A binder at this site on a bacterial AMMECR1 domain-containing protein faces a mixed surface, where greasy side chains lie beside charges and exposed backbone. The chemical problem is to cover the nonpolar parts without stranding polar groups that would otherwise be in water. All structures and outcomes here are computed from models of the interface, not measured.

Target sequence: MLNQEEQQKLLNICKQTVEEYIKNNNILDWQIDDQNLNAHMGAFVSIYNKKELRGCVGMIKPQKPLWQTICDIAIAAATEDNRFISIQKDELIDLTYEINVLSVPKKINNWQDIILGIHGVIIKKGFRSGVFLPGVAADTGWGLEEFLSQLCYQKADLPPDAYKNDPEVEISIFTTQIIK

Starting nanobody (VHH): DVQLVESGGGLVNPGGSLRLSCAASGRSISDYTLGWFRQAPGKEREFVVAINQNGRTVDAVSLEGRFTISRDNAKNTVYLQINSLRPEDTAVYYCASQDPDYLFISRNPRFYDYWGQGTLVTVSS

The predicted pose of the binder on its target:
Amino acid sequence: MLNQEEQQKLLNICKQTVEEYIKNNNILDWQIDDQNLNAHMGAFVSIYNKKELRGCVGMIKPQKPLWQTICDIAIAAATEDNRFISIQKDELIDLTYEINVLSVPKKINNWQDIILGIHGVIIKKGFRSGVFLPGVAADTGWGLEEFLSQLCYQKADLPPDAYKNDPEVEISIFTTQIIK
Amino acid sequence: DVQLVESGGGLVNPGGSLRLSCAASGRSISDYTLGWFRQAPGKEREFVVAINQNGRTVDAVSLEGRFTISRDNAKNTVYLQINSLRPEDTAVYYCASQDPDYLFISRNPRFYDYWGQGTLVTVSS
Repeated sequence: MLNQEEQQKLLNICKQTVEEYIKNNNILDWQIDDQNLNAHMGAFVSIYNKKELRGCVGMIKPQKPLWQTICDIAIAAATEDNRFISIQKDELIDLTYEINVLSVPKKINNWQDIILGIHGVIIKKGFRSGVFLPGVAADTGWGLEEFLSQLCYQKADLPPDAYKNDPEVEISIFTTQIIK
Repeated sequence: DVQLVESGGGLVNPGGSLRLSCAASGRSISDYTLGWFRQAPGKEREFVVAINQNGRTVDAVSLEGRFTISRDNAKNTVYLQINSLRPEDTAVYYCASQDPDYLFISRNPRFYDYWGQGTLVTVSS
């Protein structure tokens, strides 16, 4: 768990990295000695322009320190989310950032152990995979079975009932710390 | 580590078609996002097209859909079909793989870890 100072530092790294990249096509160097910011934790970065989503990307199992992962995915959220054009210089003043720091995913044997609103879920079969963050259930109003059906169908390109009917499907859960 | 080797380049006439192959070894590519990039003489390396493990693709809009990526996980191979070739398509074409734990398909070479040596495509004028 990150304390308030660590959270604020991570947000600052995220914001300054995006601003410098968009303004100057430059990637900032950081000197980070903090143990938790150097831990290998997954994360998502979400960027909003006046409360409208402008980009969101993530990394589940990084091989890099958290601060470096944030630098990489912040740039990607700004420029690589194919639902949106790249963030423009004139938008920078209006941007806000949200970071979700992920716990290490834990495989579960029973999909019914998933707690909506608390657990993020990873579903995987062979090379097919998909992920929902914990907040998706609240945003959609879905119950558990519909949530998992949509995860299978929309995110993993699997049959909607694969989470309960396919013994080769692996399900993992995680929690998030939201930083904004 | 994954090793990538491109093949299928050569000299072609304008309006022709060409199919490039990218053979992978060392690891299965089934979990990876794979992309094609190209570099014309005197120019920067540019994104062409990529495909993720689920089969979702992203292409460069400026190339007008003339470039199609496909993958054959059983052969551990990725293909680039190039149609309606033009002289400006002359370039060295590179295959590259993106870390499978990223949850986006990148168009930026900085997010690709493993690269082939490239194969030259020359379109006569």

Numbering runs sequentially along each chain, not by an antibody scheme. Every mutation is in the nanobody, and each mutant is compared with its parent, the best design so far.

## Mutant 1

Q: S30, in CDR1, rests against the target's F127. What does S30->G do?

A: It is predicted to strengthen binding, and the mutant becomes the parent. G30 only grazes F127, but the nanobody's framework N73 now meets that ring, and its L103 reaches target V131. Glycine may let the loop settle more comfortably.

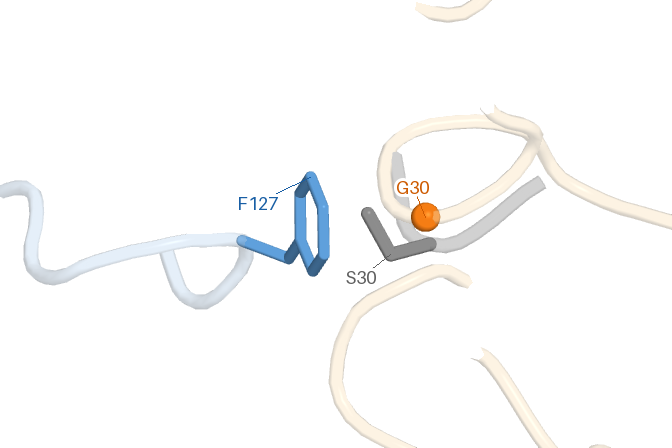
S30->G beside target F127, with the old side chain gray, the new one orange and target residues blue. Here and below, any dashes link polar atoms that lie close in one sampled model; a bond that most other predictions lack is treated as absent in the text.

## Mutant 2

Q: D31 in CDR1 brushes target F127. L103 in CDR3 touches target F44, G58, I60 and V131, with a backbone hydrogen bond to G58. How does D31->Y + L103->D fare?

A: The pair is predicted to be helpful and is carried forward. Y31 lies against F127, as does nanobody S28. D103 trades I60 and V131 for target V57 and adds a side-chain hydrogen bond to the G58 backbone, while nanobody Y102 loses its bond to target D72. This mutant alone cannot apportion the credit.

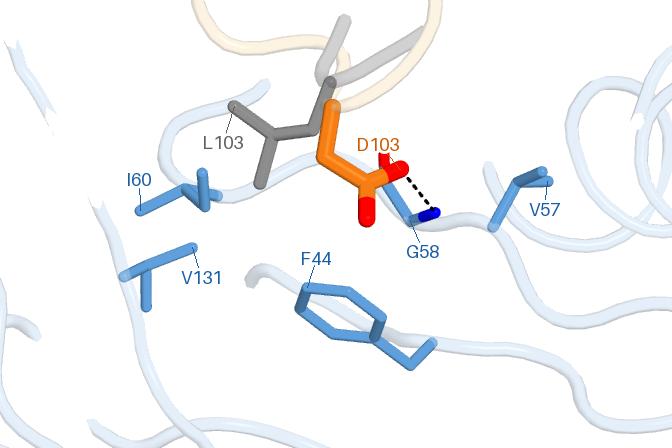
L103->D among target F44, V57, G58, I60 and V131.

## Mutant 3

Q: Y102, in CDR3, sits against target M59 and I73. What follows from Y102->H?

A: Binding is predicted to weaken sharply, so the parent stays. H102 holds no steady contact, and nanobody D103 leaves target V57. The smaller, more polar ring probably covers this greasy patch poorly.

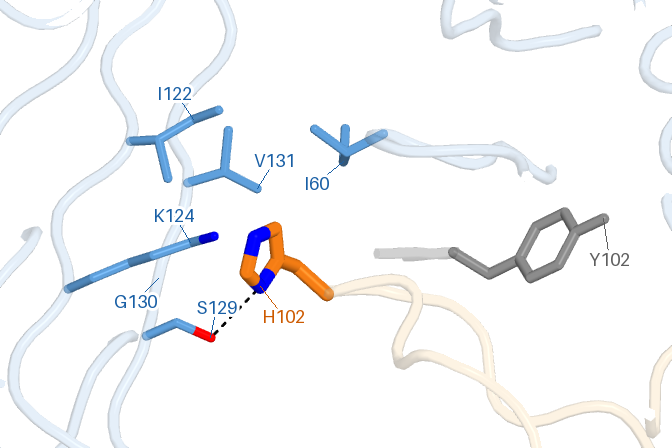
Y102->H near target I60, S129 and V131, with the parent laid onto the mutant's pose.

## Mutant 4

Q: D103 touches target F44, V57 and G58, hydrogen bonding to G58 through both backbone and side chain. What about the reversion D103->L?

A: It is predicted to destabilize the complex and is dropped. Leucine regains target I60 and V131 but gives up V57 and the side-chain bond. Aspartate therefore likely contributed to mutant 2, perhaps by suiting the exposed target backbone.

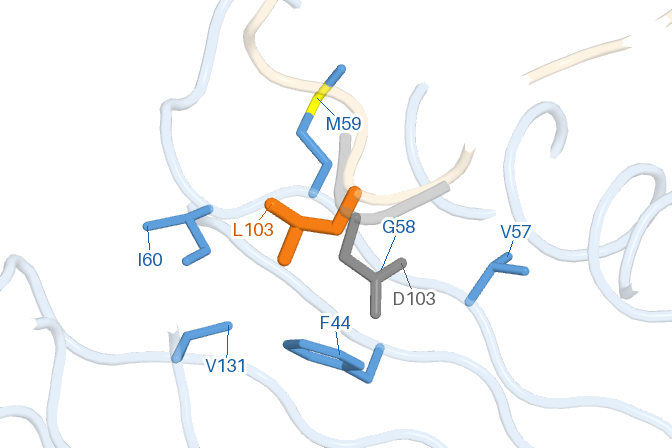
D103->L with target F44, V57, G58, I60 and V131.

## Mutant 5

Q: Y102 covers target M59 and I73. What happens with Y102->I?

A: The prediction is much weaker binding, and tyrosine stays. I102 keeps M59 but misses I73, and nanobody D101 and D103 lose target M59 and V57, respectively. Together with histidine, this suggests the patch needs a large ring, not just hydrophobicity.

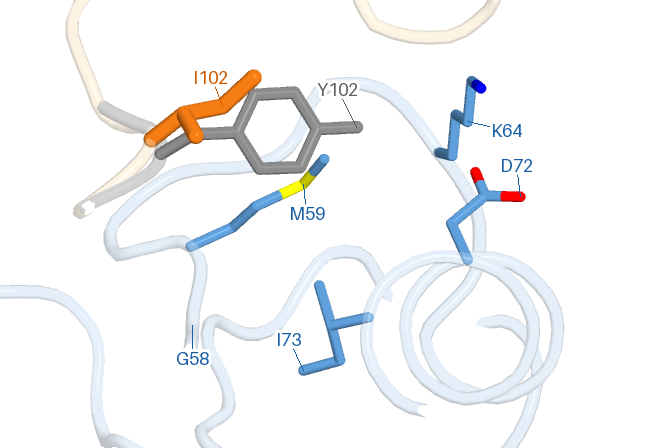
Y102->I near target M59, D72 and I73.

## Mutant 6

Q: N54, in CDR2, contacts target R128 and hydrogen bonds to the backbone of target S129 and K155. How does N54->P compare?

A: It is predicted to be harmful and is not kept. P54 finds no lasting partner, and nanobody Q53 loses its bond to S129. Proline cannot donate hydrogen bonds and constrains the loop, which likely undoes this polar network.

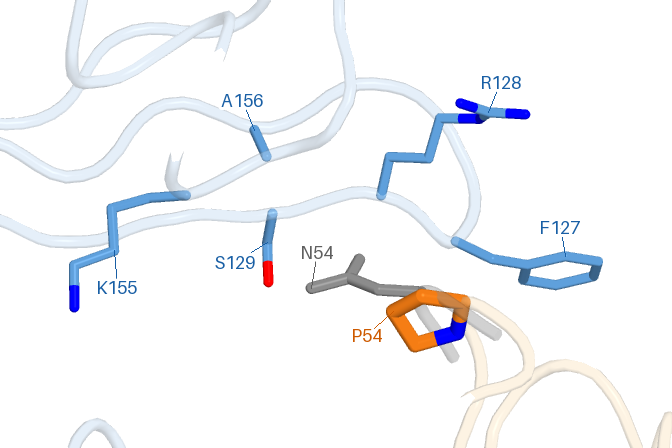
N54->P beside target R128, S129 and K155.

## Mutant 7

Q: Y31 and the CDR2 residue Q53 both touch target F127, and Q53 hydrogen bonds to target S129. What does Y31->M + Q53->K do?

A: Predicted binding weakens, so both are discarded. The new residues keep the same partners, leaving the loss unexplained by contacts and neither mutation singled out.

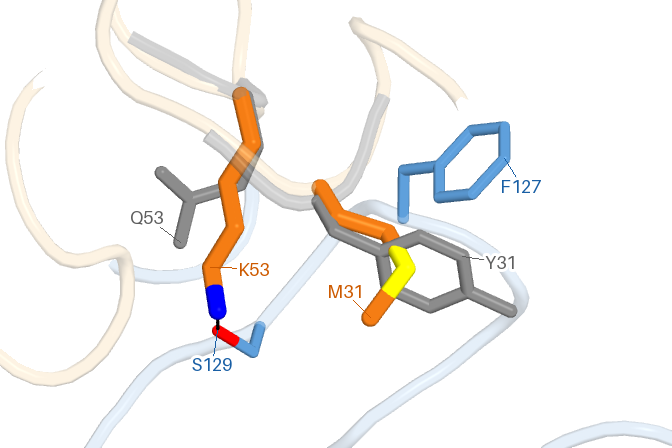
Y31->M + Q53->K with target F127 and S129.

## Mutant 8

Q: In CDR3, D101 touches target M59 and K61 and pairs backbones with target I60, while N108's backbone bonds to target E80. What comes of D101->W + N108->I?

A: The pair is predicted to destabilize the complex severely and is rejected. The model cannot place this mutant reliably. Swapping small polar residues for bulky nonpolar ones may distort CDR3, but either could be responsible.

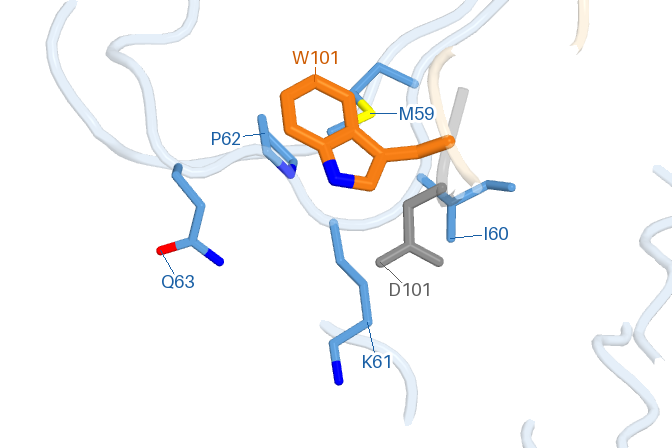
D101->W near target M59, I60 and K61, with the mutant laid onto the parent's pose.

## Mutant 9

Q: G30 skims target F127, and F104 in CDR3 nestles against target V57, A76 and E80. How does G30->A + F104->P fare?

A: It is predicted to be very harmful, and the parent stands. No trustworthy binding arrangement emerges. Replacing a well-packed ring with proline is the likelier cause, though the mutations are not tested separately.

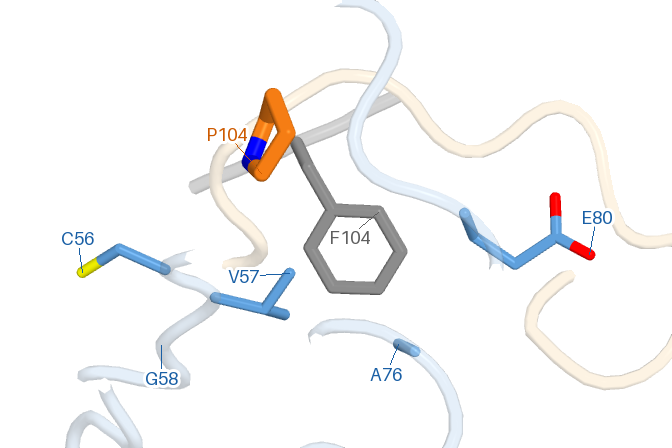
F104->P by target V57, A76 and E80.

## Mutant 10

Q: In CDR3, S106 hydrogen bonds to target E80, while R110 touches target I27 and forms a salt bridge with target D72. What about S106->L + R110->L?

A: A large predicted loss of binding rules this pair out. The mutant's position on the target is uncertain. Leucine can satisfy neither carboxylate, a plausible cost, but the blame cannot be divided.

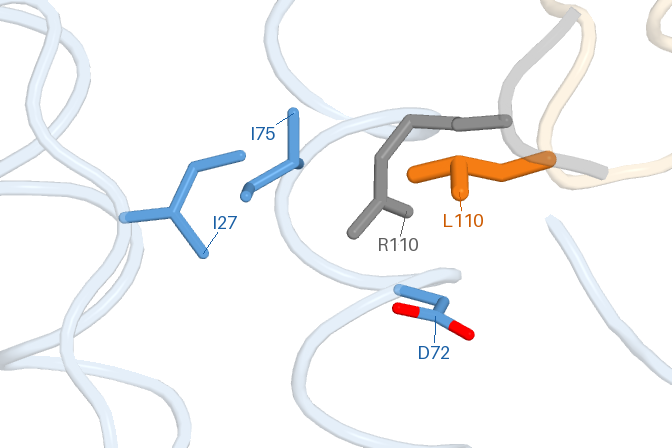
R110->L near target I27, D72 and I75.

## Mutant 11

Q: S106 donates a hydrogen bond to target E80. What does S106->G do?

A: It is predicted to stabilize the complex, giving a new parent. G106 hardly meets E80, but nanobody R107 gains a salt bridge to it and nanobody F111 rests against it. Removing the side chain may make room for these neighbors. D103 loses target V57 and its side-chain bond to target G58, so that bond appears dispensable.

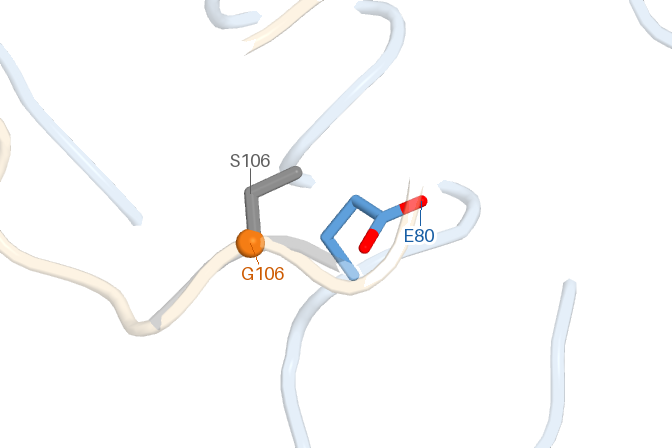
S106->G beside target E80.

## Mutant 12

Q: D99, in CDR3, lies against target M59. What follows from D99->L?

A: Binding is predicted to weaken, and aspartate stays. L99 leaves M59 and only brushes target Q63, although nanobody Y102 and D103 recover their earlier hydrogen bonds. Aspartate may help shape the loop, but the contacts do not settle this.

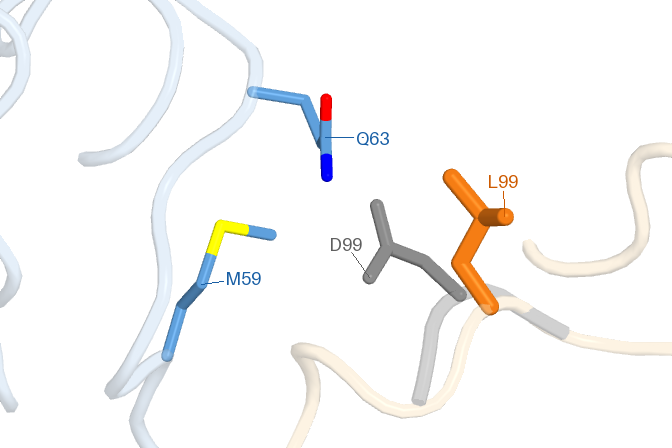
D99->L near target M59 and Q63.

## Mutant 13

Q: Y31 leans on target F127. How does Y31->V compare?

A: It is predicted to be harmless but no real gain, so the parent keeps tyrosine. V31 still touches F127, suggesting that this contact needs no aromatic ring.

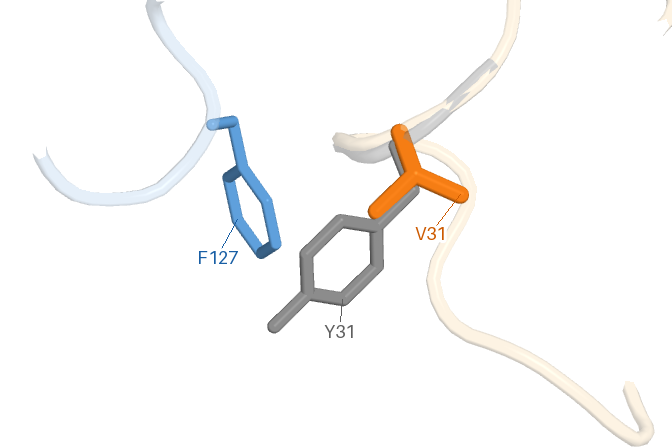
Y31->V beside target F127.

## Mutant 14

Q: G30 makes only glancing contact with target F127. What happens with G30->W?

A: The mutation is predicted to be harmful and is set aside. W30 does meet F127, but nanobody Q53 and R56 lose hydrogen bonds to target S129 and the Q154 backbone, respectively. The bulk may nudge CDR2 out of place, consistent with glycine also outdoing serine.

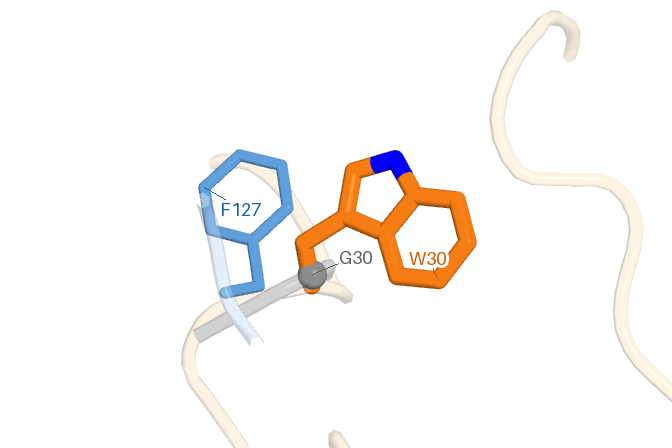
G30->W beside target F127.

## Mutant 15

Q: N54 now touches target R128 and A156 and bonds to the S129 and K155 backbone. What does N54->R do?

A: It is predicted to destabilize the complex, so asparagine remains. R54 holds only K155, and nanobody Q53 and R56 again lose their hydrogen bonds. As with proline, the likely loss is a short amide that bridges separate stretches of target backbone.

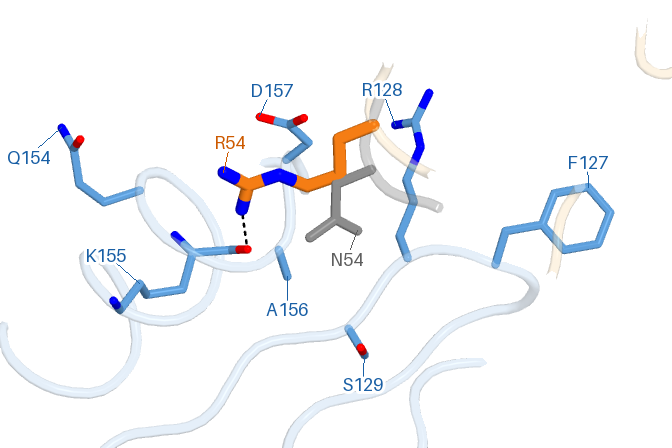
N54->R among target R128, S129, Q154, K155 and A156.

## Mutant 16

Q: D103 touches target F44 and G58 and pairs backbones with G58. How does D103->Y fare?

A: It is predicted to weaken binding greatly and is rejected. Y103 keeps the backbone bond and reaches target I60 and V131, while nanobody N54 loses target A156. Leucine reaches the same residues and also trails aspartate, so bulk here may strain the overall fit.

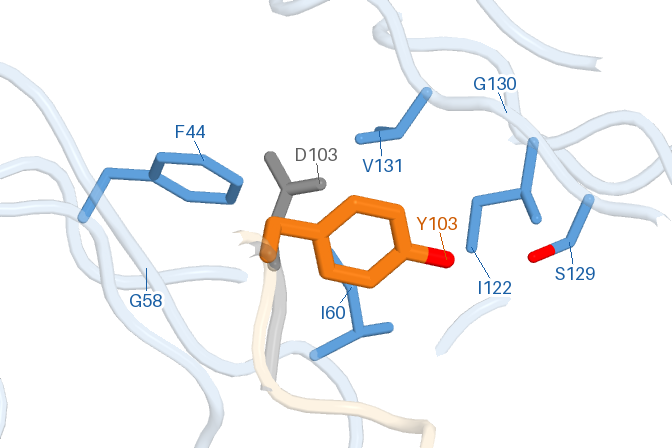
D103->Y among target F44, G58, I60 and V131.

## What the target wants

The best design overall is mutant 11, carrying S30->G + D31->Y + L103->D + S106->G. It is predicted to bind far more strongly than the starting nanobody, with a confidently modelled interface.

Final sequence: DVQLVESGGGLVNPGGSLRLSCAASGRSIGYYTLGWFRQAPGKEREFVVAINQNGRTVDAVSLEGRFTISRDNAKNTVYLQINSLRPEDTAVYYCASQDPDYDFIGRNPRFYDYWGQGTLVTVSS

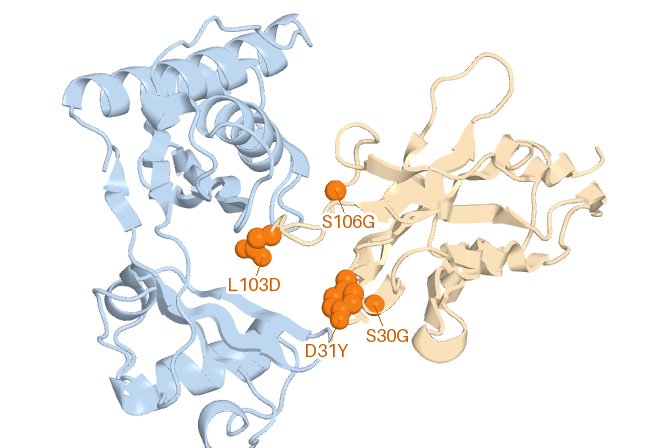
The final complex, with the target pale blue, the nanobody pale orange and side chains that differ from the start as orange spheres.

The predictions favor an interface carried mainly by CDR3, with tyrosine at 102 covering target M59 and I73, and a compact aspartate at 103 whose backbone pairs with target G58. Aspartate also beats leucine at 99. Nanobody F104 lies against target V57 and A76, D101 pairs with the target I60 backbone, and R107 and R110 form salt bridges to target E80 and D72. These look worth keeping, though none is tested alone.

In CDR2, the predictions favor asparagine at 54 for the backbone of target S129 and K155. They prefer glycine at nanobody positions 30 and 106, apparently leaving room for neighbors, and accept tyrosine or valine at 31 against target F127. They disfavor bulk at 30 and 103, smaller side chains at 102, and proline or arginine at 54.